# Substitutions in an antibody Fv against antibiotic biosynthesis monooxygenase

The target was an antibiotic biosynthesis monooxygenase, or possibly one domain of it. The site combined a helical surface with neighbouring loops and strands.

Target sequence: MILEIATFDIKEQSQTAFIDAFQEAKLVVSKSKGFIGLEFQHCIEIPTKFVVLIQWETLEDHTIGFRESPLFTQWRAILSPHFQNPPIAEHFEIIDSL

Starting Fv: VH: QVQLVQSGAEVKKPGASVKVSCKAFGYTSTGDSIHWVRQAPGQGLEWVGWIILYYGFTRYAQKFQGRVTMTRDTSISTAYMELSRLRSDDTAVYYCARVYYPDQYYFDSWGQGTMVTVSS VL: DIQMTQSPSSVSASVGDRVTIACQASQYIDDFLNWYQQRPGKAPQLLIYAASYLHSGVPSRFSGSGSGTDFTLTINSLQPEDFATYYCQQAHITPLTFGGGTKLEIK

A model of the two together, with the target as the first chain:
Amino acid sequence: MILEIATFDIKEQSQTAFIDAFQEAKLVVSKSKGFIGLEFQHCIEIPTKFVVLIQWETLEDHTIGFRESPLFTQWRAILSPHFQNPPIAEHFEIIDSL
Amino acid sequence: QVQLVQSGAEVKKPGASVKVSCKAFGYTSTGDSIHWVRQAPGQGLEWVGWIILYYGFTRYAQKFQGRVTMTRDTSISTAYMELSRLRSDDTAVYYCARVYYPDQYYFDSWGQGTMVTVSS
Amino acid sequence: DIQMTQSPSSVSASVGDRVTIACQASQYIDDFLNWYQQRPGKAPQLLIYAASYLHSGVPSRFSGSGSGTDFTLTINSLQPEDFATYYCQQAHITPLTFGGGTKLEIK
Repeated sequence: MILEIATFDIKEQSQTAFIDAFQEAKLVVSKSKGFIGLEFQHCIEIPTKFVVLIQWETLEDHTIGFRESPLFTQWRAILSPHFQNPPIAEHFEIIDSL
Repeated sequence: QVQLVQSGAEVKKPGASVKVSCKAFGYTSTGDSIHWVRQAPGQGLEWVGWIILYYGFTRYAQKFQGRVTMTRDTSISTAYMELSRLRSDDTAVYYCARVYYPDQYYFDSWGQGTMVTVSS
Repeated sequence: DIQMTQSPSSVSASVGDRVTIACQASQYIDDFLNWYQQRPGKAPQLLIYAASYLHSGVPSRFSGSGSGTDFTLTINSLQPEDFATYYCQQAHITPLTFGGGTKLEIK
């Protein structure tokens, strides 16, 4: 199990539109093989900053399976009009938990 | 900031194998992939494949499938590319290059290159 | 596989000139297009990623544009260190593929 954290830098005037667009986009990514779940987060301190936490069964389910699929094309078409800068995705594995 | 340092030049006979190393110095992450790109003399760039250093997963261009093996030793931050059944048209400089974000295929650091010459 | 067609294959120019290099993908690649500079005897170096974003430390005289299938690298006010070979690379789907290169030579 891998946690993807995707950070979005959104155009100043596009925040509400991005949140609305995400309602469709989340359904697109949820169809991808290895998708487990997601959380969509808005930074309190930086209004143009958003984060999506996505759980995947494997790293390759995101970085190859989703990334090279027609679902990714749909995801980009829905969300990319709102980007100020290219999003950054980082991946995490569990080291410890309580 | 990563520096990639490759093993030295090699001269091989047709039918032999070659194994090139690529050692990473400085900041590396577990998600880094090392890509191998070759360049025949006076020619352009050709992608060979990649390996994820931590996980050891690999992907090869179809042209090299069955002749290339990429491995790594995480204890010394080193990736390897082995090319077997060498032909004269395998003569090239072999570069390793790093992709930091595994879903973004841009090479932000390159090794110095390793010349592999295949001649009888 | 996605084929990348780069033009021109070579160009002669003088210091201070403006040069434009084109790159065309055989199919849609969104903005997943990178540009590299390769000086003689050296490894390639990243200039631009995601069609238009300058890599850290790259001079602002370099710019990239395009999306979909047609992309352009522009070098404004050429400097002596800019005489090199330039490659585009599609970053959409593996196998990753490069353009044939554009050699920029001193006139």

Binder residues are marked HC (heavy chain) or LC (light chain), and unmarked residues belong to the target. Numbering is sequential along each chain and follows no antibody scheme. All structures and binding effects were computed, not measured.

## 1. LC p.Tyr53Gly

Relative to the starting design, LC p.Tyr53Gly made the Fv a far poorer predicted binder. This CDR-L2 tyrosine had rested against the target loop at Asn85 and Pro86. With glycine, the complex could not be modelled reliably, suggesting that the ring supplied important packing.

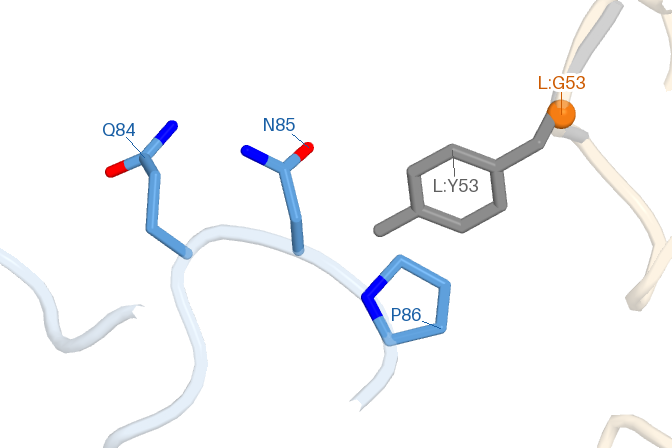
LC p.Tyr53Gly is overlaid on the earlier pose near Gln84, Asn85 and Pro86, with the old side chain gray, the new residue orange and the target blue. Only one of the repeated predictions is pictured each time, with dashes for its possible hydrogen bonds; the text counts only contacts that most of the models share.

## 2. HC p.Asp103Ser + LC p.Asp31Ser

HC p.Asp103Ser + LC p.Asp31Ser gave what was predicted to be a much poorer binder than the start. In CDR-H3, serine kept the backbone hydrogen bond to Arg67 but lost the packing against His62 and Thr63. In CDR-L1, the neutral serine gave up a salt bridge to Arg76. Either loss could have been responsible.

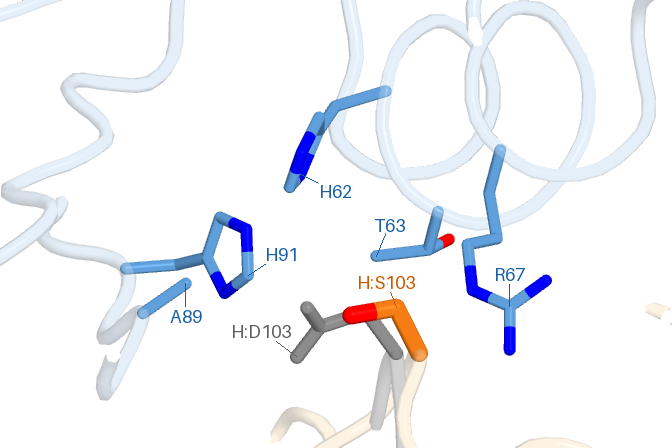
HC p.Asp103Ser is shown with His62, Thr63 and Arg67.

## 3. HC p.Asp103Val + LC p.Phe32Tyr

Against the target, HC p.Asp103Val + LC p.Phe32Tyr was predicted to perform far worse than the start. Valine replaced a charged group beside His62 and Thr63, while tyrosine added a hydroxyl to the CDR-L1 ring lying against Arg67, Phe72 and Arg76. No dependable binding geometry emerged, leaving the cause unresolved.

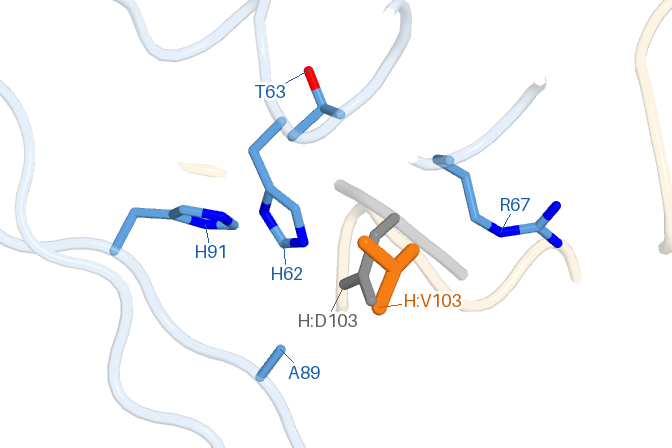
HC p.Asp103Val appears beside His62, Thr63 and Arg67.

## 4. LC p.Phe32Trp

By the model's reckoning, LC p.Phe32Trp was a much weaker binder than the start. The variant could not be placed on the target with confidence. The space among Arg67, Phe72 and Arg76 had accommodated phenylalanine, but probably suited the larger indole poorly.

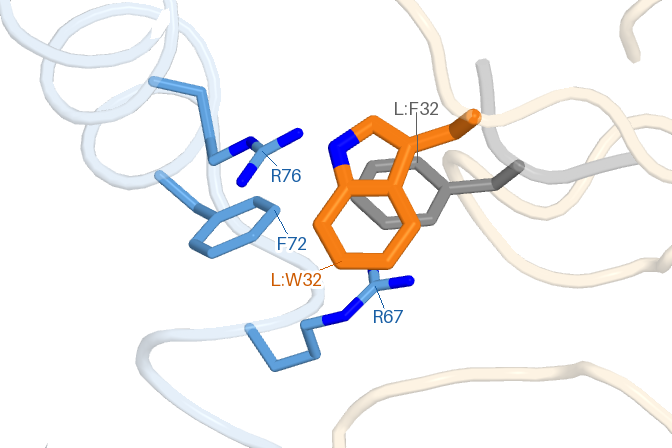
LC p.Phe32Trp is drawn with Arg67, Phe72 and Arg76.

## 5. HC p.Phe57Tyr + LC p.Phe32Leu

The HC p.Phe57Tyr + LC p.Phe32Leu variant was predicted to bind more avidly than the start. In CDR-H2, tyrosine preserved the packing against Glu60 and added a hydrogen bond to it. The smaller leucine kept Phe72 and Arg76 but released Arg67, which now met HC Tyr105. LC Tyr28 also reached Thr73, and LC Asp30 hydrogen-bonded to Ser80. Neither substitution could be credited alone, and both were carried forward.

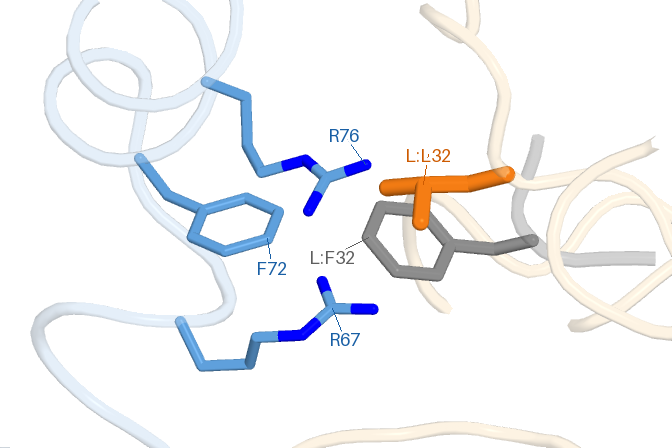
LC p.Phe32Leu is shown among Arg67, Phe72 and Arg76.

## 6. LC p.Asp30Ile + LC p.Asp31Gly

With LC p.Asp30Ile + LC p.Asp31Gly, binding was expected to fall sharply relative to the best design so far. Both CDR-L1 salt bridges to Arg76 disappeared, along with the Ser80 hydrogen bond. Isoleucine lay against Phe72, Thr73 and Arg76, but LC Leu32 lost its own packing and glycine made no lasting contact. Hydrophobic contact apparently could not replace charge pairing.

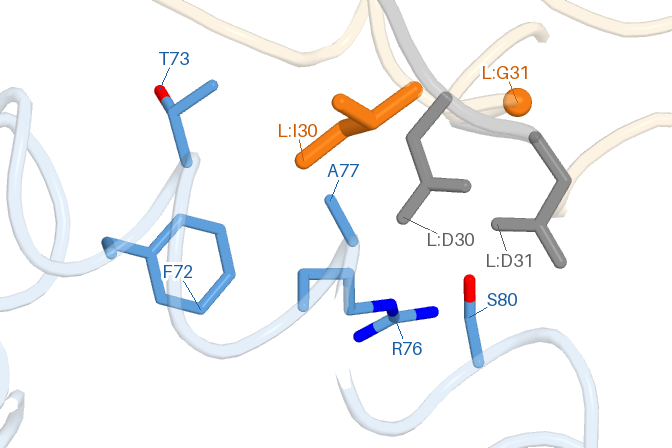
LC p.Asp30Ile + LC p.Asp31Gly is shown with Phe72, Thr73, Arg76 and Ser80.

## 7. HC p.Trp50Met + LC p.Tyr53Leu

Relative to the best design so far, HC p.Trp50Met + LC p.Tyr53Leu made a far poorer predicted binder. The CDR-H2 tryptophan had covered Ile64, whereas methionine found no stable partner. Leucine retained Pro86 but lost Asn85 and the tyrosine's hydrogen bond to the Gln84 backbone. Both aromatic side chains may have mattered.

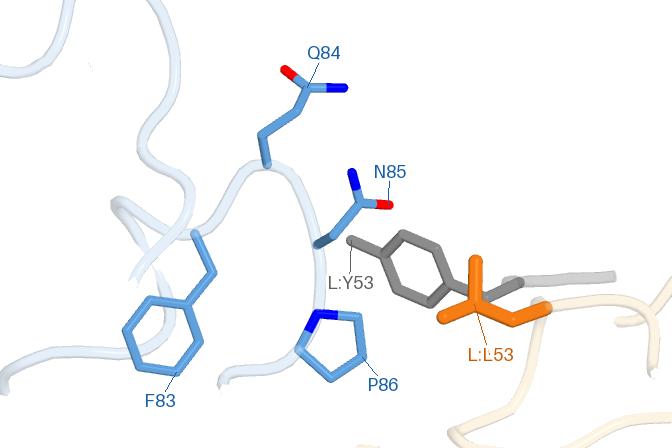
LC p.Tyr53Leu appears beside Gln84, Asn85 and Pro86.

## 8. LC p.Ala50Ile

LC p.Ala50Ile was predicted to be on par with the best design so far. Alanine and isoleucine both touched Pro86 from CDR-L2, so the added bulk found no new partner. Alanine was retained.

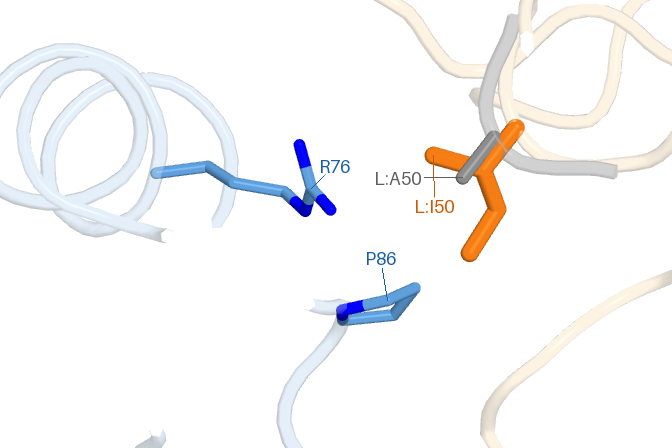
LC p.Ala50Ile is drawn with Arg76 and Pro86.

## 9. LC p.Thr94His

Against the target, LC p.Thr94His was predicted to perform about as well as the best design so far. This CDR-L3 position lost its backbone hydrogen bond to Glu68 but kept another hydrogen bond and its packing there, which seemed sufficient. The substitution was not carried forward.

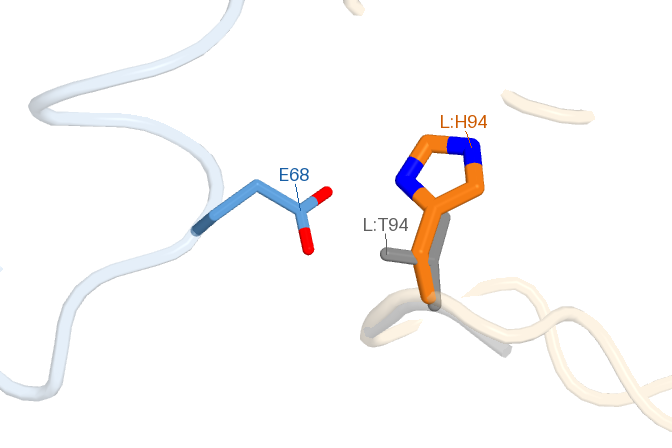
LC p.Thr94His is shown beside Glu68.

## 10. HC p.Asp103Tyr + LC p.Ala50Met

By the model's reckoning, HC p.Asp103Tyr + LC p.Ala50Met bound much more weakly than the best design so far. Tyrosine kept the backbone bond to Arg67 but exchanged packing against His62 for Thr63 and Arg67. Methionine simply preserved the Pro86 contact. Losing the small, acidic aspartate was a plausible cause, although it was not tested alone.

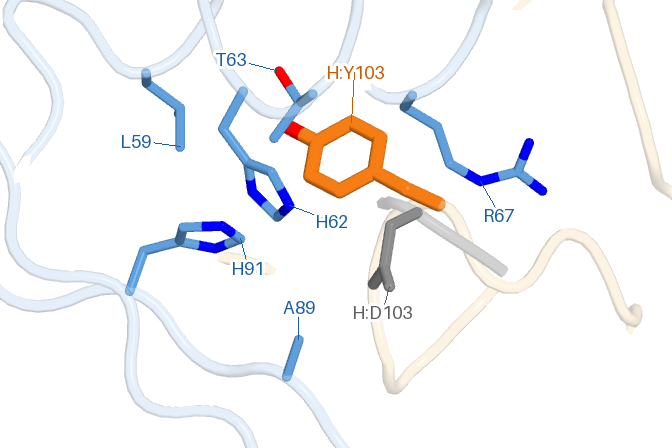
HC p.Asp103Tyr appears with His62, Thr63 and Arg67.

## 11. HC p.Pro102Ile

The HC p.Pro102Ile variant was predicted to bind more avidly than the best design so far. Proline had touched only Thr63 in that design, whereas isoleucine also reached Leu59 and His91. HC Tyr55 gained a hydrogen bond to Glu93 as well. The branched hydrophobic side chain probably filled the space beside CDR-H3 better, and it was carried forward.

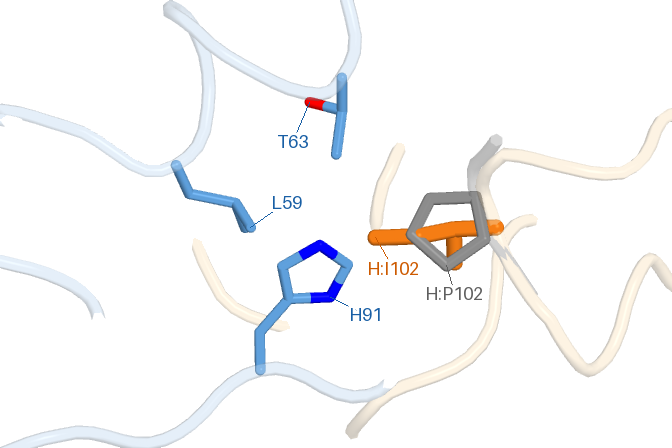
HC p.Pro102Ile is shown among Leu59, Thr63 and His91.

## 12. HC p.Tyr55Asp + HC p.Tyr57Phe

With HC p.Tyr55Asp + HC p.Tyr57Phe, binding was expected to stay level with the best design so far. Aspartate gave up CDR-H2 contacts with Ile2, Leu59 and Glu93 and brought a like charge near Glu60. Phenylalanine kept Glu60 and traded Leu59 for Ile64, while HC Tyr54 picked up Leu59. The contacts did not explain why this cost so little. Neither substitution was kept.

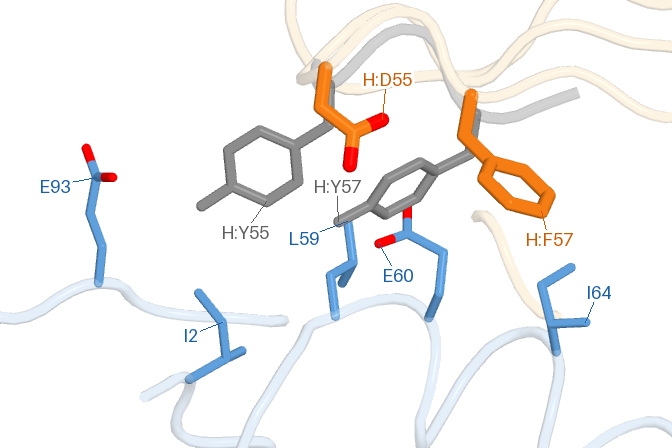
HC p.Tyr55Asp + HC p.Tyr57Phe is drawn with Ile2, Leu59, Glu60, Ile64 and Glu93.

## 13. LC p.Leu32Trp

Relative to the best design so far, LC p.Leu32Trp made the Fv a far poorer predicted binder. Tryptophan touched Arg67 as well as Phe72 and Arg76. However, HC Asp103 lost its packing against Arg67, HC Tyr105 its packing against Glu68, and LC Asp30 its bond to Ser80. The bulky ring seemed to unsettle its neighbours, consistent with step 4.

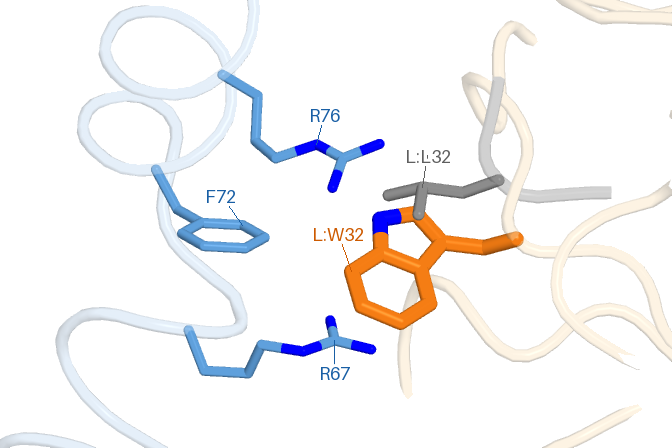
LC p.Leu32Trp appears among Arg67, Phe72 and Arg76.

## 14. HC p.Arg59His + HC p.Tyr105Thr

HC p.Arg59His + HC p.Tyr105Thr gave what was expected to be a much poorer binder than the best design so far. In CDR-H2, the shorter, largely neutral histidine only grazed Glu68, where arginine had formed a salt bridge. In CDR-H3, threonine lost the hydrogen bond and packing at Glu68 and scarcely reached Arg67. HC Tyr54 and HC Tyr55 also lost their bonds to Glu93, suggesting a wider disturbance.

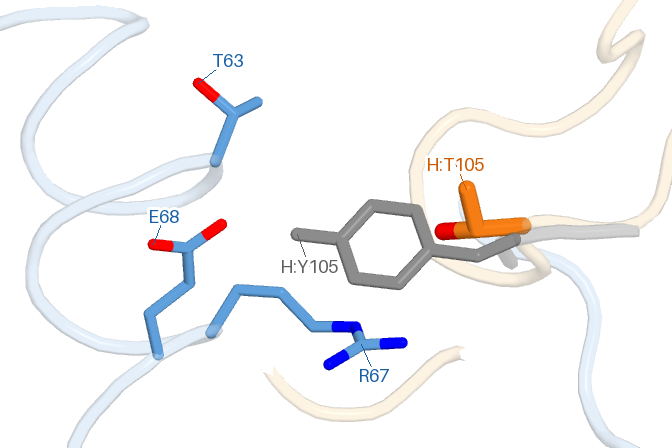
HC p.Tyr105Thr is shown with Thr63, Arg67 and Glu68.

## 15. HC p.Tyr101Arg

Against the target, HC p.Tyr101Arg was predicted to perform worse than the best design so far. Arginine kept the CDR-H3 contacts with strand residues Ile88 and Glu90 and added a salt bridge to the latter. Packing elsewhere against Arg67, Thr73 and Pro86 was lost, which may have outweighed the new charge pair.

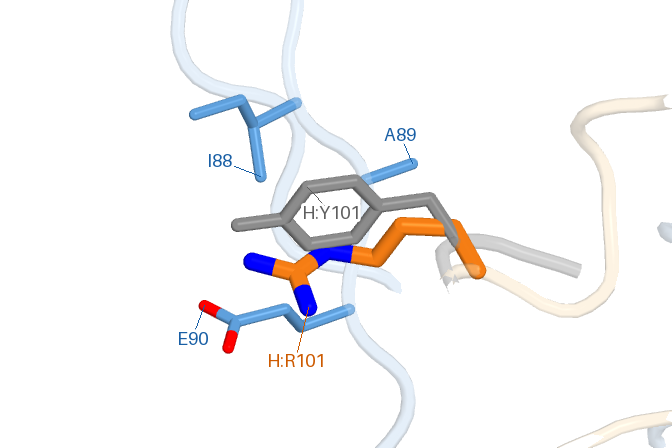
HC p.Tyr101Arg is drawn beside Ile88, Ala89 and Glu90.

## 16. LC p.Tyr53Leu + LC p.Ile93Val

By the model's reckoning, LC p.Tyr53Leu + LC p.Ile93Val was a weaker binder than the best design so far. Leucine again held only Pro86, losing Gln84 and Asn85, while valine in CDR-L3 still touched Glu68. HC Asp103 also lost its packing. The reduced loop coverage was a plausible cause, but the two substitutions were not separated.

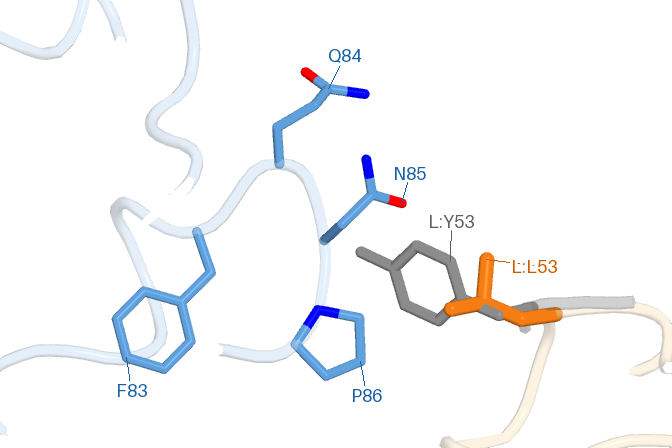
LC p.Tyr53Leu is shown with Phe83, Gln84, Asn85 and Pro86.

## The final design and the target's preferences

The best design overall came from step 11 and carried HC p.Phe57Tyr + HC p.Pro102Ile + LC p.Phe32Leu. It was predicted to bind far better than the start, with a confidently modelled interface.

Final Fv: VH: QVQLVQSGAEVKKPGASVKVSCKAFGYTSTGDSIHWVRQAPGQGLEWVGWIILYYGYTRYAQKFQGRVTMTRDTSISTAYMELSRLRSDDTAVYYCARVYYIDQYYFDSWGQGTMVTVSS VL: DIQMTQSPSSVSASVGDRVTIACQASQYIDDLLNWYQQRPGKAPQLLIYAASYLHSGVPSRFSGSGSGTDFTLTINSLQPEDFATYYCQQAHITPLTFGGGTKLEIK

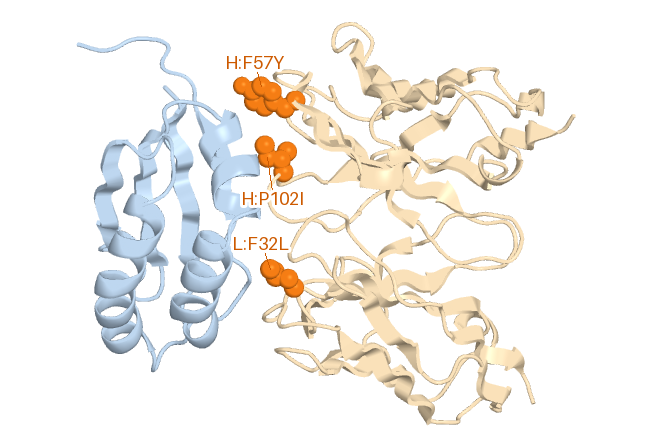
The final complex is shown with the target pale blue, the binder pale orange and the side chains that differ from the start as orange spheres.

The predictions favored complementary charges along the helical surface: acidic LC Asp30 and LC Asp31 at Arg76, and basic HC Arg59, supported by hydrogen-bonding HC Tyr105, at Glu68. They also favored the small, acidic HC Asp103 beside His62 and Arg67, and the broad ring of HC Trp50 on Ile64. All of these preferences were inferred from paired substitutions.

Single substitutions supported a branched hydrophobic residue at HC 102, tyrosine at HC 101 against the strand, and tyrosine at LC 53 over the Gln84–Pro86 loop. Leucine at LC 32 was favored in combination with HC Tyr57, while LC 50 and LC 94 each tolerated a larger side chain. The predictions argued against enlarging LC 32 to tryptophan, removing the ring at LC 53, stripping Arg76 or Glu68 of their partners, and gaining a salt bridge at the expense of surrounding packing.